# Antibody substitutions at the surface of a PemK/MazF family toxin

The target, a PemK/MazF family toxin from a type II toxin-antitoxin system of Bacillota: MTGKAYVSTFQYYDIRSKKMSFKSRPVLVIGQADTSDYVVLPISRVTNKANLDNYYDVPIDPTDAPKMNLKQLSYVRTHKQTVVNAASLTKEIIDFRTEYEEIYLKILSKVEEFQSDLIKNAI

The starting antibody Fv: VH: EVQLQQSGTVLARPGTSVKMSCKASGYTSNNYYMHWVKQRPGQGLEWIGSIYLSNGDTNYKQKFKGKAKLTAVTSASTAYMEVNSLTNEDSAVYYCTRDSSKANAAYWGQGTLVTVSA VL: DIQMTQTTSSLSASLGDRVTIGCRASQDILRNLNWYQQKPDGAVRLLIYYISFLQSGVPSRFSGSGSGTHFSLTISNLEQEDIGTYFCHQSKGRLHTFGSGTKLEIK

Co-folded model of the target and the binder:
């Protein structure tokens, strides 16, 4: 699982329809939190550019990573790591670590920097 | 292939300002930092600051805050650096360099020579 | 600010030699260490990024190693075209630093 990009499907309550609904987005798996839970980074278009972090949002141009099947410029959000259950990782997109090793290591370096600053500021 | 073309040599007098440019060409995106680097004659490379081309956000080394001003025209894929209040210490070659998807400061311009003389 | 130290300012070697250039960071920079070559005419190019990855178009006789605070660039089978000045560069965070450079000359 680690190093692979997946489609992550999660359930949310849709207030408008008053029932549970599903949303999917690509994620990059960077580790395991426990036996059944994985640490992931969301991959997003970040359509509201005011929310873009110029440093921690690592761009993935579709032409630079064609095997990701992205239609538009997207970002790996290295400052937005999240824990998800393995069941939510519904479809493997690609072995990102193997296919795009240099970009993968850049992403991990950003995660490490963010976490280092987080800990420093929490002390 | 991304290419960075910098503006030409500048001869300037002390106390004036200079504004130099760096144009990115080739198949490229503006979602990368452009960095500026100073090199005085016979000396090493000194990082000045960076600008994110798509929105103009900047970072500066403390030494250059208020001395250098980075701007960008996103539609032209062009970054600018203005150096004010010129002294002899500002005589240098100034490089621009842009990140790639994989690496920081991956592409380099040819440099702009600035000579400040009384 | 993170300081980058290259204690050897110049180095003289013969064609075919194996040359190692060192670089030390004042604090842990993780893998954010890159190497650049400046030719005598002033042209600068990236050689190595993230300690050990070779930039496209750079000959495989260039290699990088190290971790944390101590890093090395190695040139095997030195060639005439390798004349120039070699800089390490830290890219941890938003503020970057170059080393002072090591000038490589051929005997």
């Amino acid at each position: 699982m680690t190093g692979k990009a997946y489609v992550s499907t999660f359930q949310y309550y849709d207030i408008r329809s008053k029932k549970m609904s599903f949303k999917s987005r690509p994620v990059l798996v960077i580790g395991q939190a426990d036996t059944s839970d994985y640490v992931v980074l969301p991959i997003s278009r970040v359509t509201n550019k005011a929310n873009l972090d110029n440093y921690y949002d690592v761009p993935i141009d579709p032409t630079d990573a064609p095997k990701m099947n992205l239609k538009q410029l997207s970002y790996v959000r290295t400052h937005k790591q999240t824990v998800v259950n393995a069941a939510s990782l519904t479809k493997e997109i690609i072995d990102f670590r193997t296919e795009y090793e240099e970009i993968y290591l850049k992403i991990l370096s950003k995660v490490e920097e963010f976490q280092s600053d987080l800990i420093k500021n929490a002390i | 292939e991304v290419q960075l073309q910098q503006s030409g040599t500048v001869l300037a007098r002390p106390g004036t300002s200079v504004k130099m440019s760096c144009k990115a060409s080739g198949y490229t995106s503006n979602n990368y930092y452009m960095h500026w680097v100073k090199q005085r004659p016979g000396q090493g490379l000194e990082w000045i600051g960076s600008i994110y081309l798509s929105n103009g956000d900047t970072n500066y080394k403390q030494k250059f805050k208020g001395k250098a001003k980075l701007t960008a025209v996103t539609s032209a894929s062009t970054a600018y650096m203005e150096v004010n209040s010129l002294t002899n210490e500002d005589s240098a070659v100034y490089y621009c360099t842009r990140d790639s998807s994989k690496a920081n400061a991956a592409y380099w311009g040819q440099g702009t020579l600035v000579t400040v003389s009384a | 600010d993170i300081q980058m130290t290259q204690t050897t300012s110049s180095l003289s070697a013969s064609l075919g030699d194996r040359v190692t250039i060192g670089c030390r960071a004042s604090q842990d920079i993780l893998r954010n260490l890159n190497w650049y070559q400046q030719k005598p005419d002033g042209a600068v190019r990236l050689l190595i990024y993230y300690i050990s990855f070779l930039q496209s178009g750079v000959p495989s006789r260039f290699s990088g190693s190290g971790s944390g605070t101590h890093f090395s660039l190695t040139i095997s089978n030195l060639e005439q075209e390798d004349i120039g000045t070699y800089f390490c560069h830290q890219s941890k965070g938003r503020l970057h630093t170059f080393g002072s450079g090591t000038k490589l000359e051929i005997k």

Antibody residues carry H: for the heavy chain or L: for the light chain, numbered sequentially along each; residues without a prefix belong to the target. The site combined a helical face running from Glu101 to Glu113 with loops and strands bearing Asn54, Tyr55, Asp64, Leu73 and Tyr75. The light chain lay mostly along the helix, CDR-H1 and CDR-H2 covered Leu73 and Asn54, and CDR-H3 reached Glu102 and Lys106.

All structures were modeled, and every binding outcome is a prediction from those models rather than a measurement. Each step started from the running best and was compared with it.

## Around Asn54 and Glu102

With H:Tyr52→Phe + L:Tyr49→Ser, the antibody was predicted to bind better. In CDR-H2, phenylalanine lay against Asn54 just as tyrosine had. At framework position L:49, a ring resting on Glu102 gave way to a small hydroxyl that hydrogen-bonded to it, and L:Gln55 also bonded to that glutamate. Better polar partners for Glu102 may explain the gain, though neither substitution was tested alone. Both were carried forward.

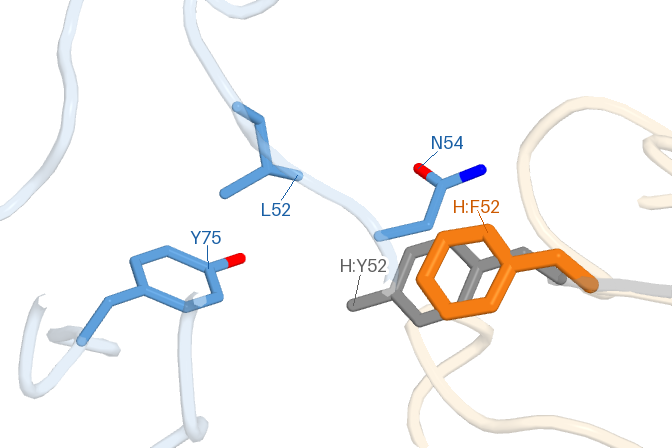
H:Tyr52→Phe near Leu52, Asn54 and Tyr75, with the old side chain in gray, the new one in orange and target residues in blue. Only one of the repeated predictions is pictured each time, with dashes for its possible hydrogen bonds; the description keeps to bonds found in a majority of the models.

For L:Ser49→Tyr + L:Phe53→Lys, predicted binding was reduced. The CDR-L2 lysine formed a salt bridge with Glu101 and still touched Leu105, but Glu102 lost its hydrogen bonds from L:49 and L:Gln55. The returning ring may have crowded that polar arrangement.

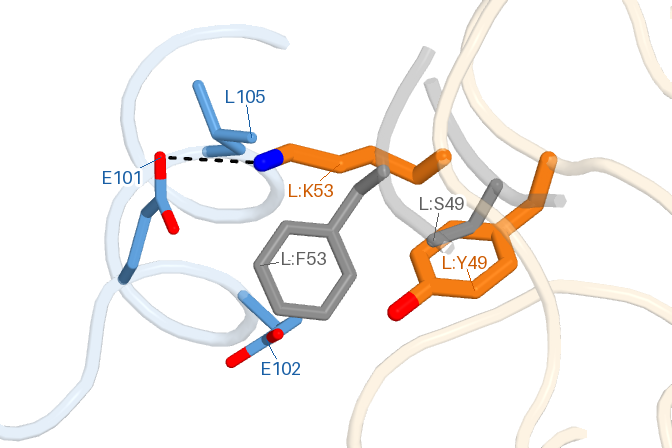
L:Phe53→Lys and L:Ser49→Tyr beside Glu101, Glu102 and Leu105.

H:Asn55→Thr + L:Gln55→Glu left predicted binding essentially unchanged. Threonine gave up the hydrogen bond to Asn54, and the new glutamate put a negative charge close to Glu102. Both looked unfavorable, although new contacts from H:Asn31 to Tyr75 and H:Ser101 to Asp64 may have compensated. Neither substitution was kept.

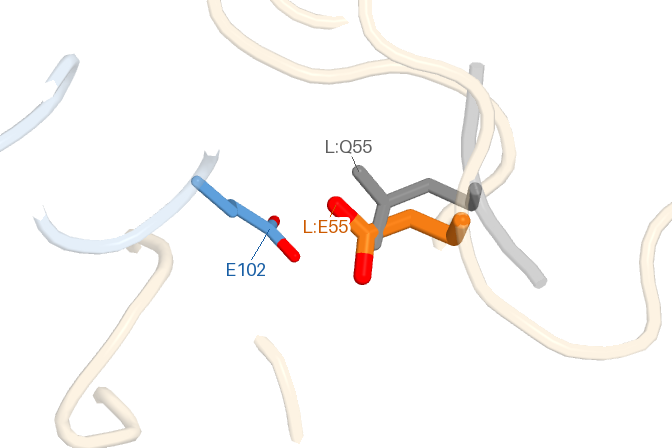
L:Gln55→Glu next to Glu102.

## The heavy-chain loops and Tyr55

After H:Asn31→Leu + H:Lys102→Tyr, predicted binding was improved. In CDR-H1, leucine traded a hydrogen bond to Tyr75 for contact with Val46, Leu52 and Leu73, a nonpolar cluster suited to an aliphatic side chain. In CDR-H3, tyrosine kept the lysine's contacts with Glu102 and Ile103 and also reached Asp64. Either could have contributed, and the pair joined the running best.

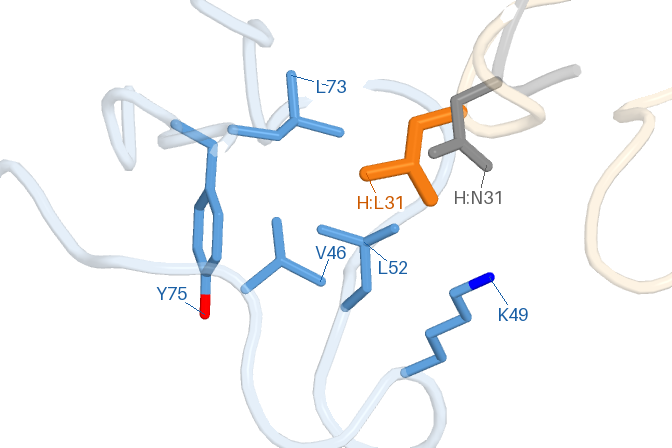
H:Asn31→Leu among Val46, Leu52, Leu73 and Tyr75.

The design carrying H:Tyr33→Gln + L:Arg94→Ile was predicted to bind worse. The CDR-H1 tyrosine had rested against Asn54 and Tyr55, whereas glutamine found no lasting partner. In CDR-L3, isoleucine only grazed Tyr55, which the long arginine had lain against. Uncovering this loop from both sides probably accounted for the loss.

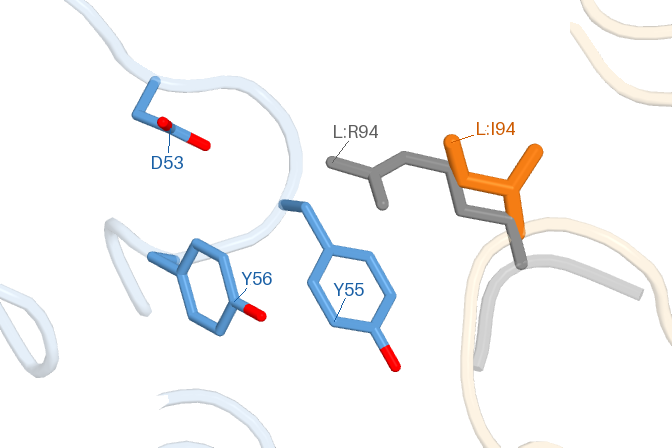
L:Arg94→Ile near Asp53, Tyr55 and Tyr56.

H:Ser101→Val + H:Tyr107→Phe also reduced predicted binding. The CDR-H3 serine had hydrogen-bonded to Asp64 and to the backbone of Pro59 and Asp61. Valine touched Asp64 and made a backbone bond to Lys106, but its side chain could donate nothing to these acceptors. Since H:Tyr107 had only brushed Asp64, the missing serine hydroxyl was the likelier cause.

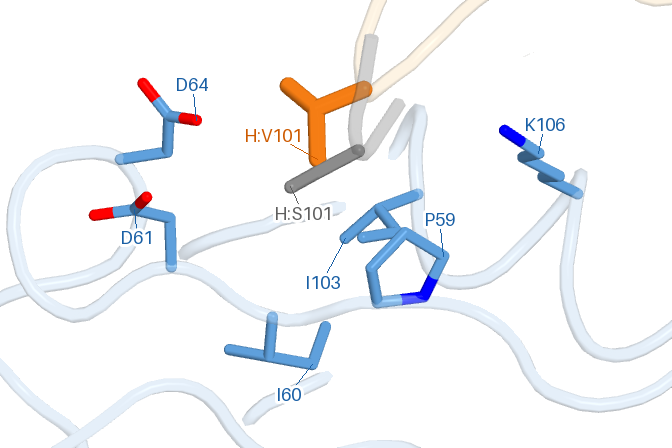
H:Ser101→Val amid Pro59, Asp61, Asp64 and Lys106.

With H:Asp57→Gly + H:Ser101→Glu + H:Ala103→Glu + L:Gln55→Pro, the antibody was predicted to bind worse. The new glutamates sat near Asp64 and Glu102 respectively, where repulsion would be expected. Glycine and proline removed hydrogen bonds to Asn54 and Glu102. The antibody also shifted on the target, taking H:Leu31 off Leu73, so the loss could not be assigned to one change.

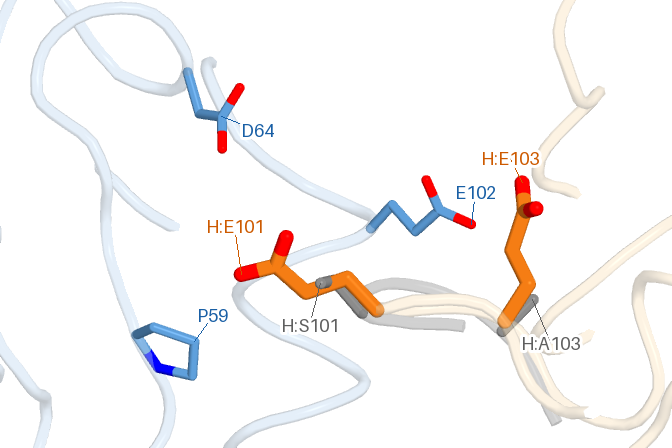
H:Ser101→Glu and H:Ala103→Glu near Pro59, Asp64 and Glu102, with the old binder laid onto the new pose.

## The helix face and its borders

Predicted binding fell sharply with H:Phe52→Ala + H:Ala103→His + L:Leu30→Asn + L:Phe53→His. Alanine still touched Asn54, the histidines met the Glu101–Glu102 patch, and asparagine hydrogen-bonded to Glu112 where leucine had rested. Bonds from H:Asp57 to Asn54 and from the L:Gly93 backbone to Glu113 vanished as others appeared. Giving up three large nonpolar side chains may have mattered, but the contacts did not explain so large a drop.

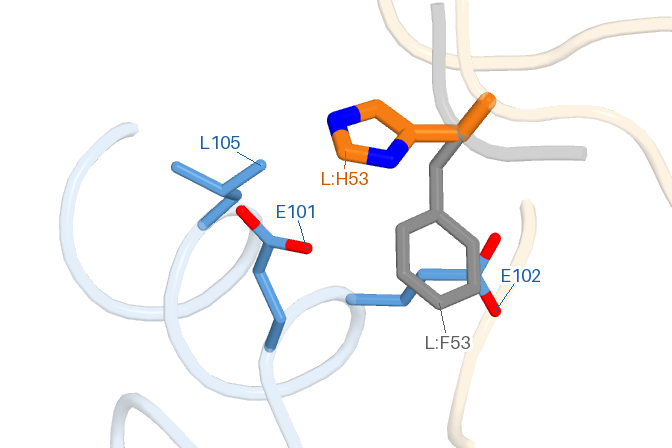
L:Phe53→His beside Glu101, Glu102 and Leu105.

For L:Asn32→Ile + L:Ser91→Asn, predicted binding was about the same. In CDR-L1, isoleucine replaced a hydrogen bond to Ser109 with simple packing, while position L:91 stayed at the fringe of the interface. Ser109 seemed to tolerate either kind of neighbor, and the running best stood.

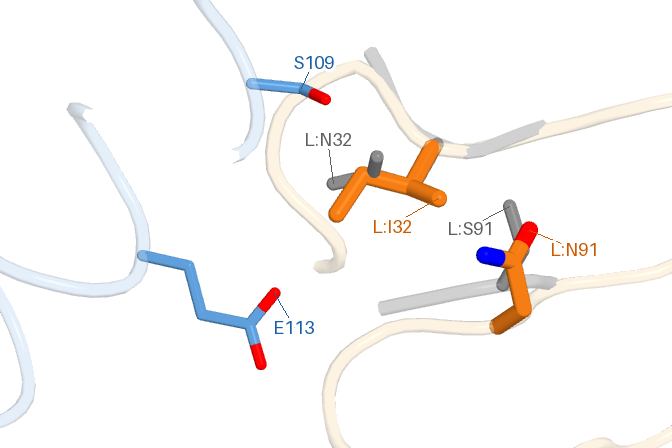
L:Asn32→Ile and L:Ser91→Asn near Ser109 and Glu113.

The combination H:Tyr32→Arg + L:Ser49→Tyr was predicted to bind far worse. The CDR-H1 tyrosine had lain against Pro59, a good match for an aromatic ring, and arginine scarcely reached it. This time L:Tyr49 did hydrogen-bond to Glu102, but neighboring L:Tyr50 lost contact with that residue, and H:Ser100 lost its backbone bond to Lys106 as H:Ser101 gained one. A hydroxyl at L:49 apparently did not suffice; its size may have mattered too.

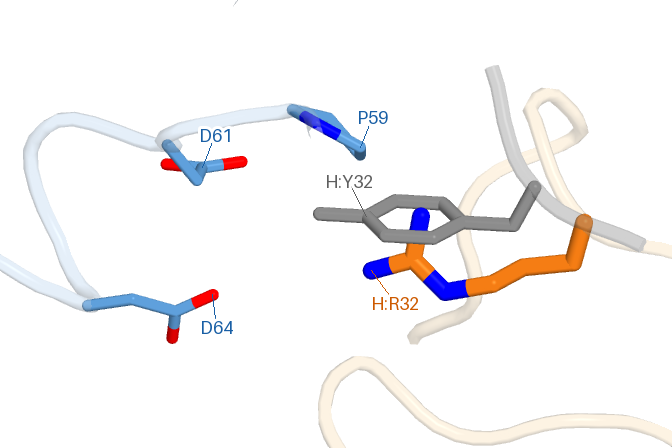
H:Tyr32→Arg near Pro59, Asp61 and Asp64.

## CDR-H3 and the surrounding loops

H:Ser101→Arg + L:Leu30→Asn + L:Gln55→Ser + L:Arg94→Val greatly reduced predicted binding. The original residues had engaged the Asp64 loop, Glu112, Glu102 and Tyr55 respectively. The variant could not be placed reliably on the target, so its contacts offered no explanation.

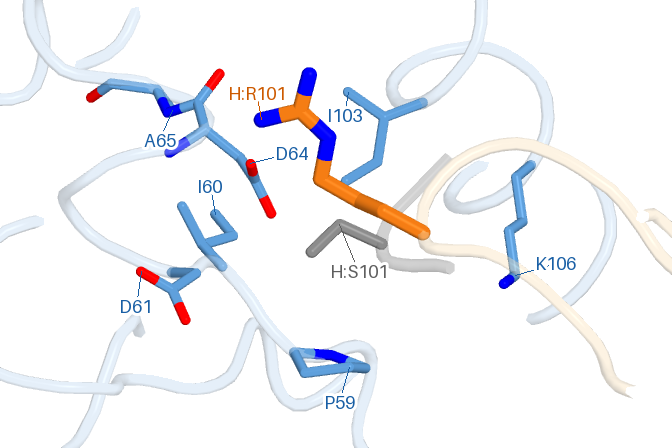
H:Ser101→Arg shown with Pro59, Asp61, Asp64 and Lys106.

With H:Asn55→Tyr + L:Arg94→Ile, the antibody was predicted to bind worse. Tyrosine spread across Lys49, Leu52 and Asn54 but sacrificed the hydrogen bond to Asn54. Isoleucine, like arginine, lay against Tyr55. Broader contact thus brought no net benefit, and replacing L:Arg94 had again accompanied a loss.

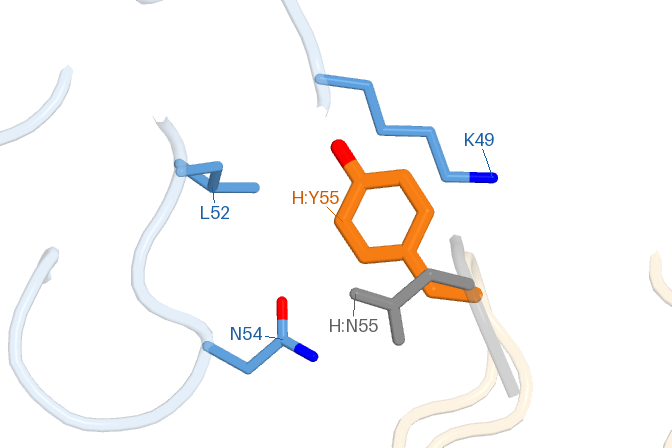
H:Asn55→Tyr beside Lys49, Leu52 and Asn54.

Predicted binding was reduced by H:Tyr102→Ile + L:Ser49→Ala. Isoleucine kept contact with Glu102 but not with Asp64 or Ile103, and alanine lacked the hydroxyl that had bonded to Glu102. Both changes put purely nonpolar groups near a carboxylate, which probably suited it poorly.

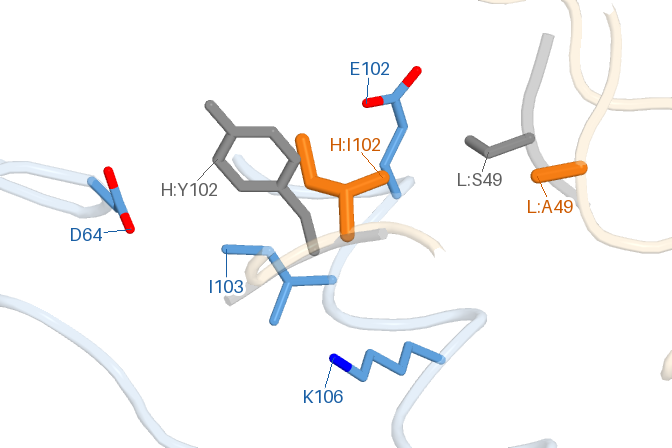
H:Tyr102→Ile and L:Ser49→Ala near Asp64, Glu102 and Ile103.

## Across the helix and the Asp61 loop

The design with H:Asn55→Asp + H:Ser101→Gln + L:Arg31→Tyr + L:Phe53→Lys was predicted to bind better. Aspartate preserved the hydrogen bond to Asn54, while glutamine exchanged the serine's bonds for packing against Asp64 and Ile103. In CDR-L1, arginine had hardly reached Leu105; tyrosine lay against Leu105 and Ser109 and hydrogen-bonded to their backbone. Lysine again paired with Glu101, now with L:Ser49 in place, and L:Lys92 gained a salt bridge to Glu112. A firmer hold on the helix plausibly outweighed lost contacts, including those of H:Tyr33 and H:Asp57 with Asn54. All four substitutions were carried forward.

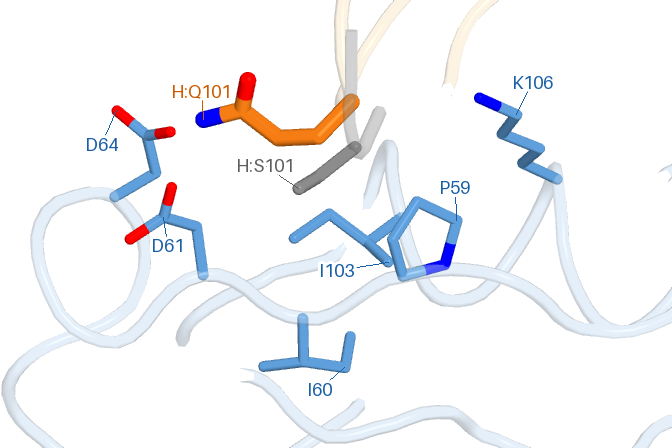
H:Ser101→Gln among Asp61, Asp64, Ile103 and Lys106.

After H:Asp55→Glu + L:Arg94→Phe, predicted binding dropped steeply. Aspartate had bonded to Asn54, and arginine had held Tyr55 through packing and a backbone hydrogen bond. No dependable model of the new complex emerged, leaving it unclear whether the longer acid, the aromatic ring or both were responsible.

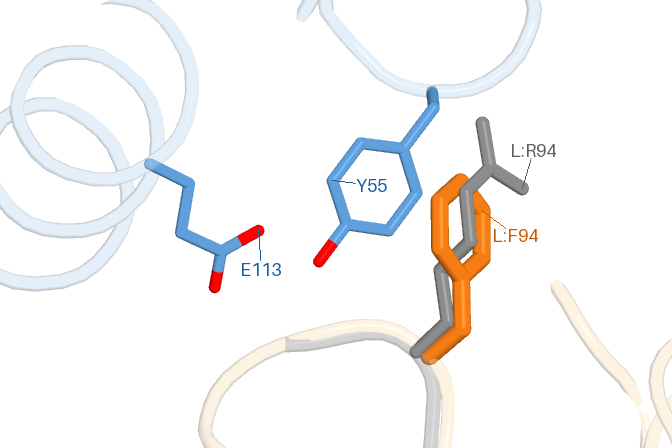
L:Arg94→Phe shown with Tyr55 and Glu113.

L:Tyr31→Arg + L:Gln55→Ala gave a design predicted to bind worse. Arginine touched Ser109 and formed a salt bridge with Glu112, but gave up Leu105 and the bonds to the helix backbone. Alanine could not bond to Glu102, and L:Ser49 lost its bond there too. The new charge pair apparently did not make up for these losses.

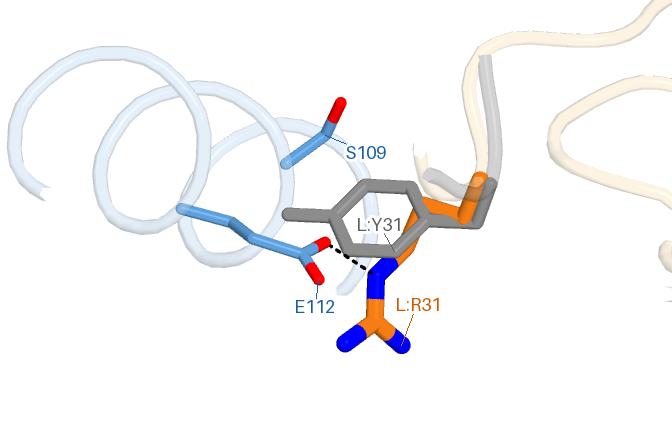
L:Tyr31→Arg near Ser109 and Glu112, with the old binder laid onto the new pose.

With H:Tyr27→Arg + H:Tyr102→Lys, predicted binding was improved. The CDR-H1 arginine made no lasting contact where tyrosine had bonded to Asp61, though H:Gln101 now bonded to that residue's backbone. The restored lysine gave up Ile103 and a bond to the Asp64 backbone, but formed a salt bridge with Glu102. Charge complementarity on this acidic surface was a plausible reason, and the result suggested that H:Leu31 may have driven the earlier gain it shared with H:Tyr102. Both substitutions were kept.

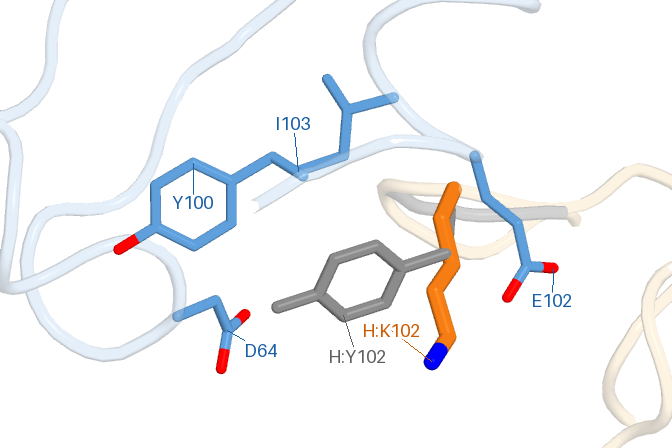
H:Tyr102→Lys near Asp64, Tyr100, Glu102 and Ile103.

## What the target favors

That step produced the best design overall, which had a confidently modeled interface and was predicted to bind far better than the start. It carried H:Arg27, H:Leu31, H:Phe52, H:Asp55, H:Gln101, L:Tyr31, L:Ser49 and L:Lys53 as changes from the original.

Its sequence: VH: EVQLQQSGTVLARPGTSVKMSCKASGRTSNLYYMHWVKQRPGQGLEWIGSIFLSDGDTNYKQKFKGKAKLTAVTSASTAYMEVNSLTNEDSAVYYCTRDSQKANAAYWGQGTLVTVSA VL: DIQMTQTTSSLSASLGDRVTIGCRASQDILYNLNWYQQKPDGAVRLLISYISKLQSGVPSRFSGSGSGTHFSLTISNLEQEDIGTYFCHQSKGRLHTFGSGTKLEIK

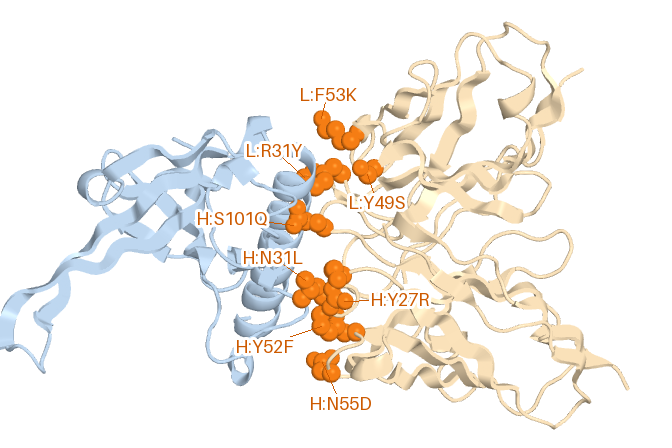
The whole final complex, with the target in pale blue, the binder in pale orange and side chains that differ from the start as orange spheres.

Because substitutions always came in groups, the preference at each position remains an inference. Along the helix, the predictions favor hydrogen-bond donors and positive charges facing the glutamates: L:Ser49, L:Gln55 and H:Lys102 around Glu102, L:Lys53 at Glu101, and L:Lys92 at Glu112. Between those acidic patches, they favor tyrosines at L:31 and L:50 to cover Leu105, Lys106 and Ser109.

Beside the helix, the predictions favor nonpolar or aromatic side chains, with H:Leu31 on Leu73 and Pro59, H:Tyr32 on Pro59, H:Phe52 on Asn54, and H:Tyr33 on Tyr55 together with the long L:Arg94. A short polar residue suits H:55, and an uncharged hydrogen-bonding residue, serine or glutamine, suits H:101.

The predictions argue against tyrosine or alanine at L:49, acidic residues in CDR-H3 facing Asp64 and Glu102, nonpolar replacements for L:Arg94, and stripping away the aromatic rings at H:32, H:33, H:52 or L:31. They favor a new salt bridge only when the surrounding packing and hydrogen bonds largely survive.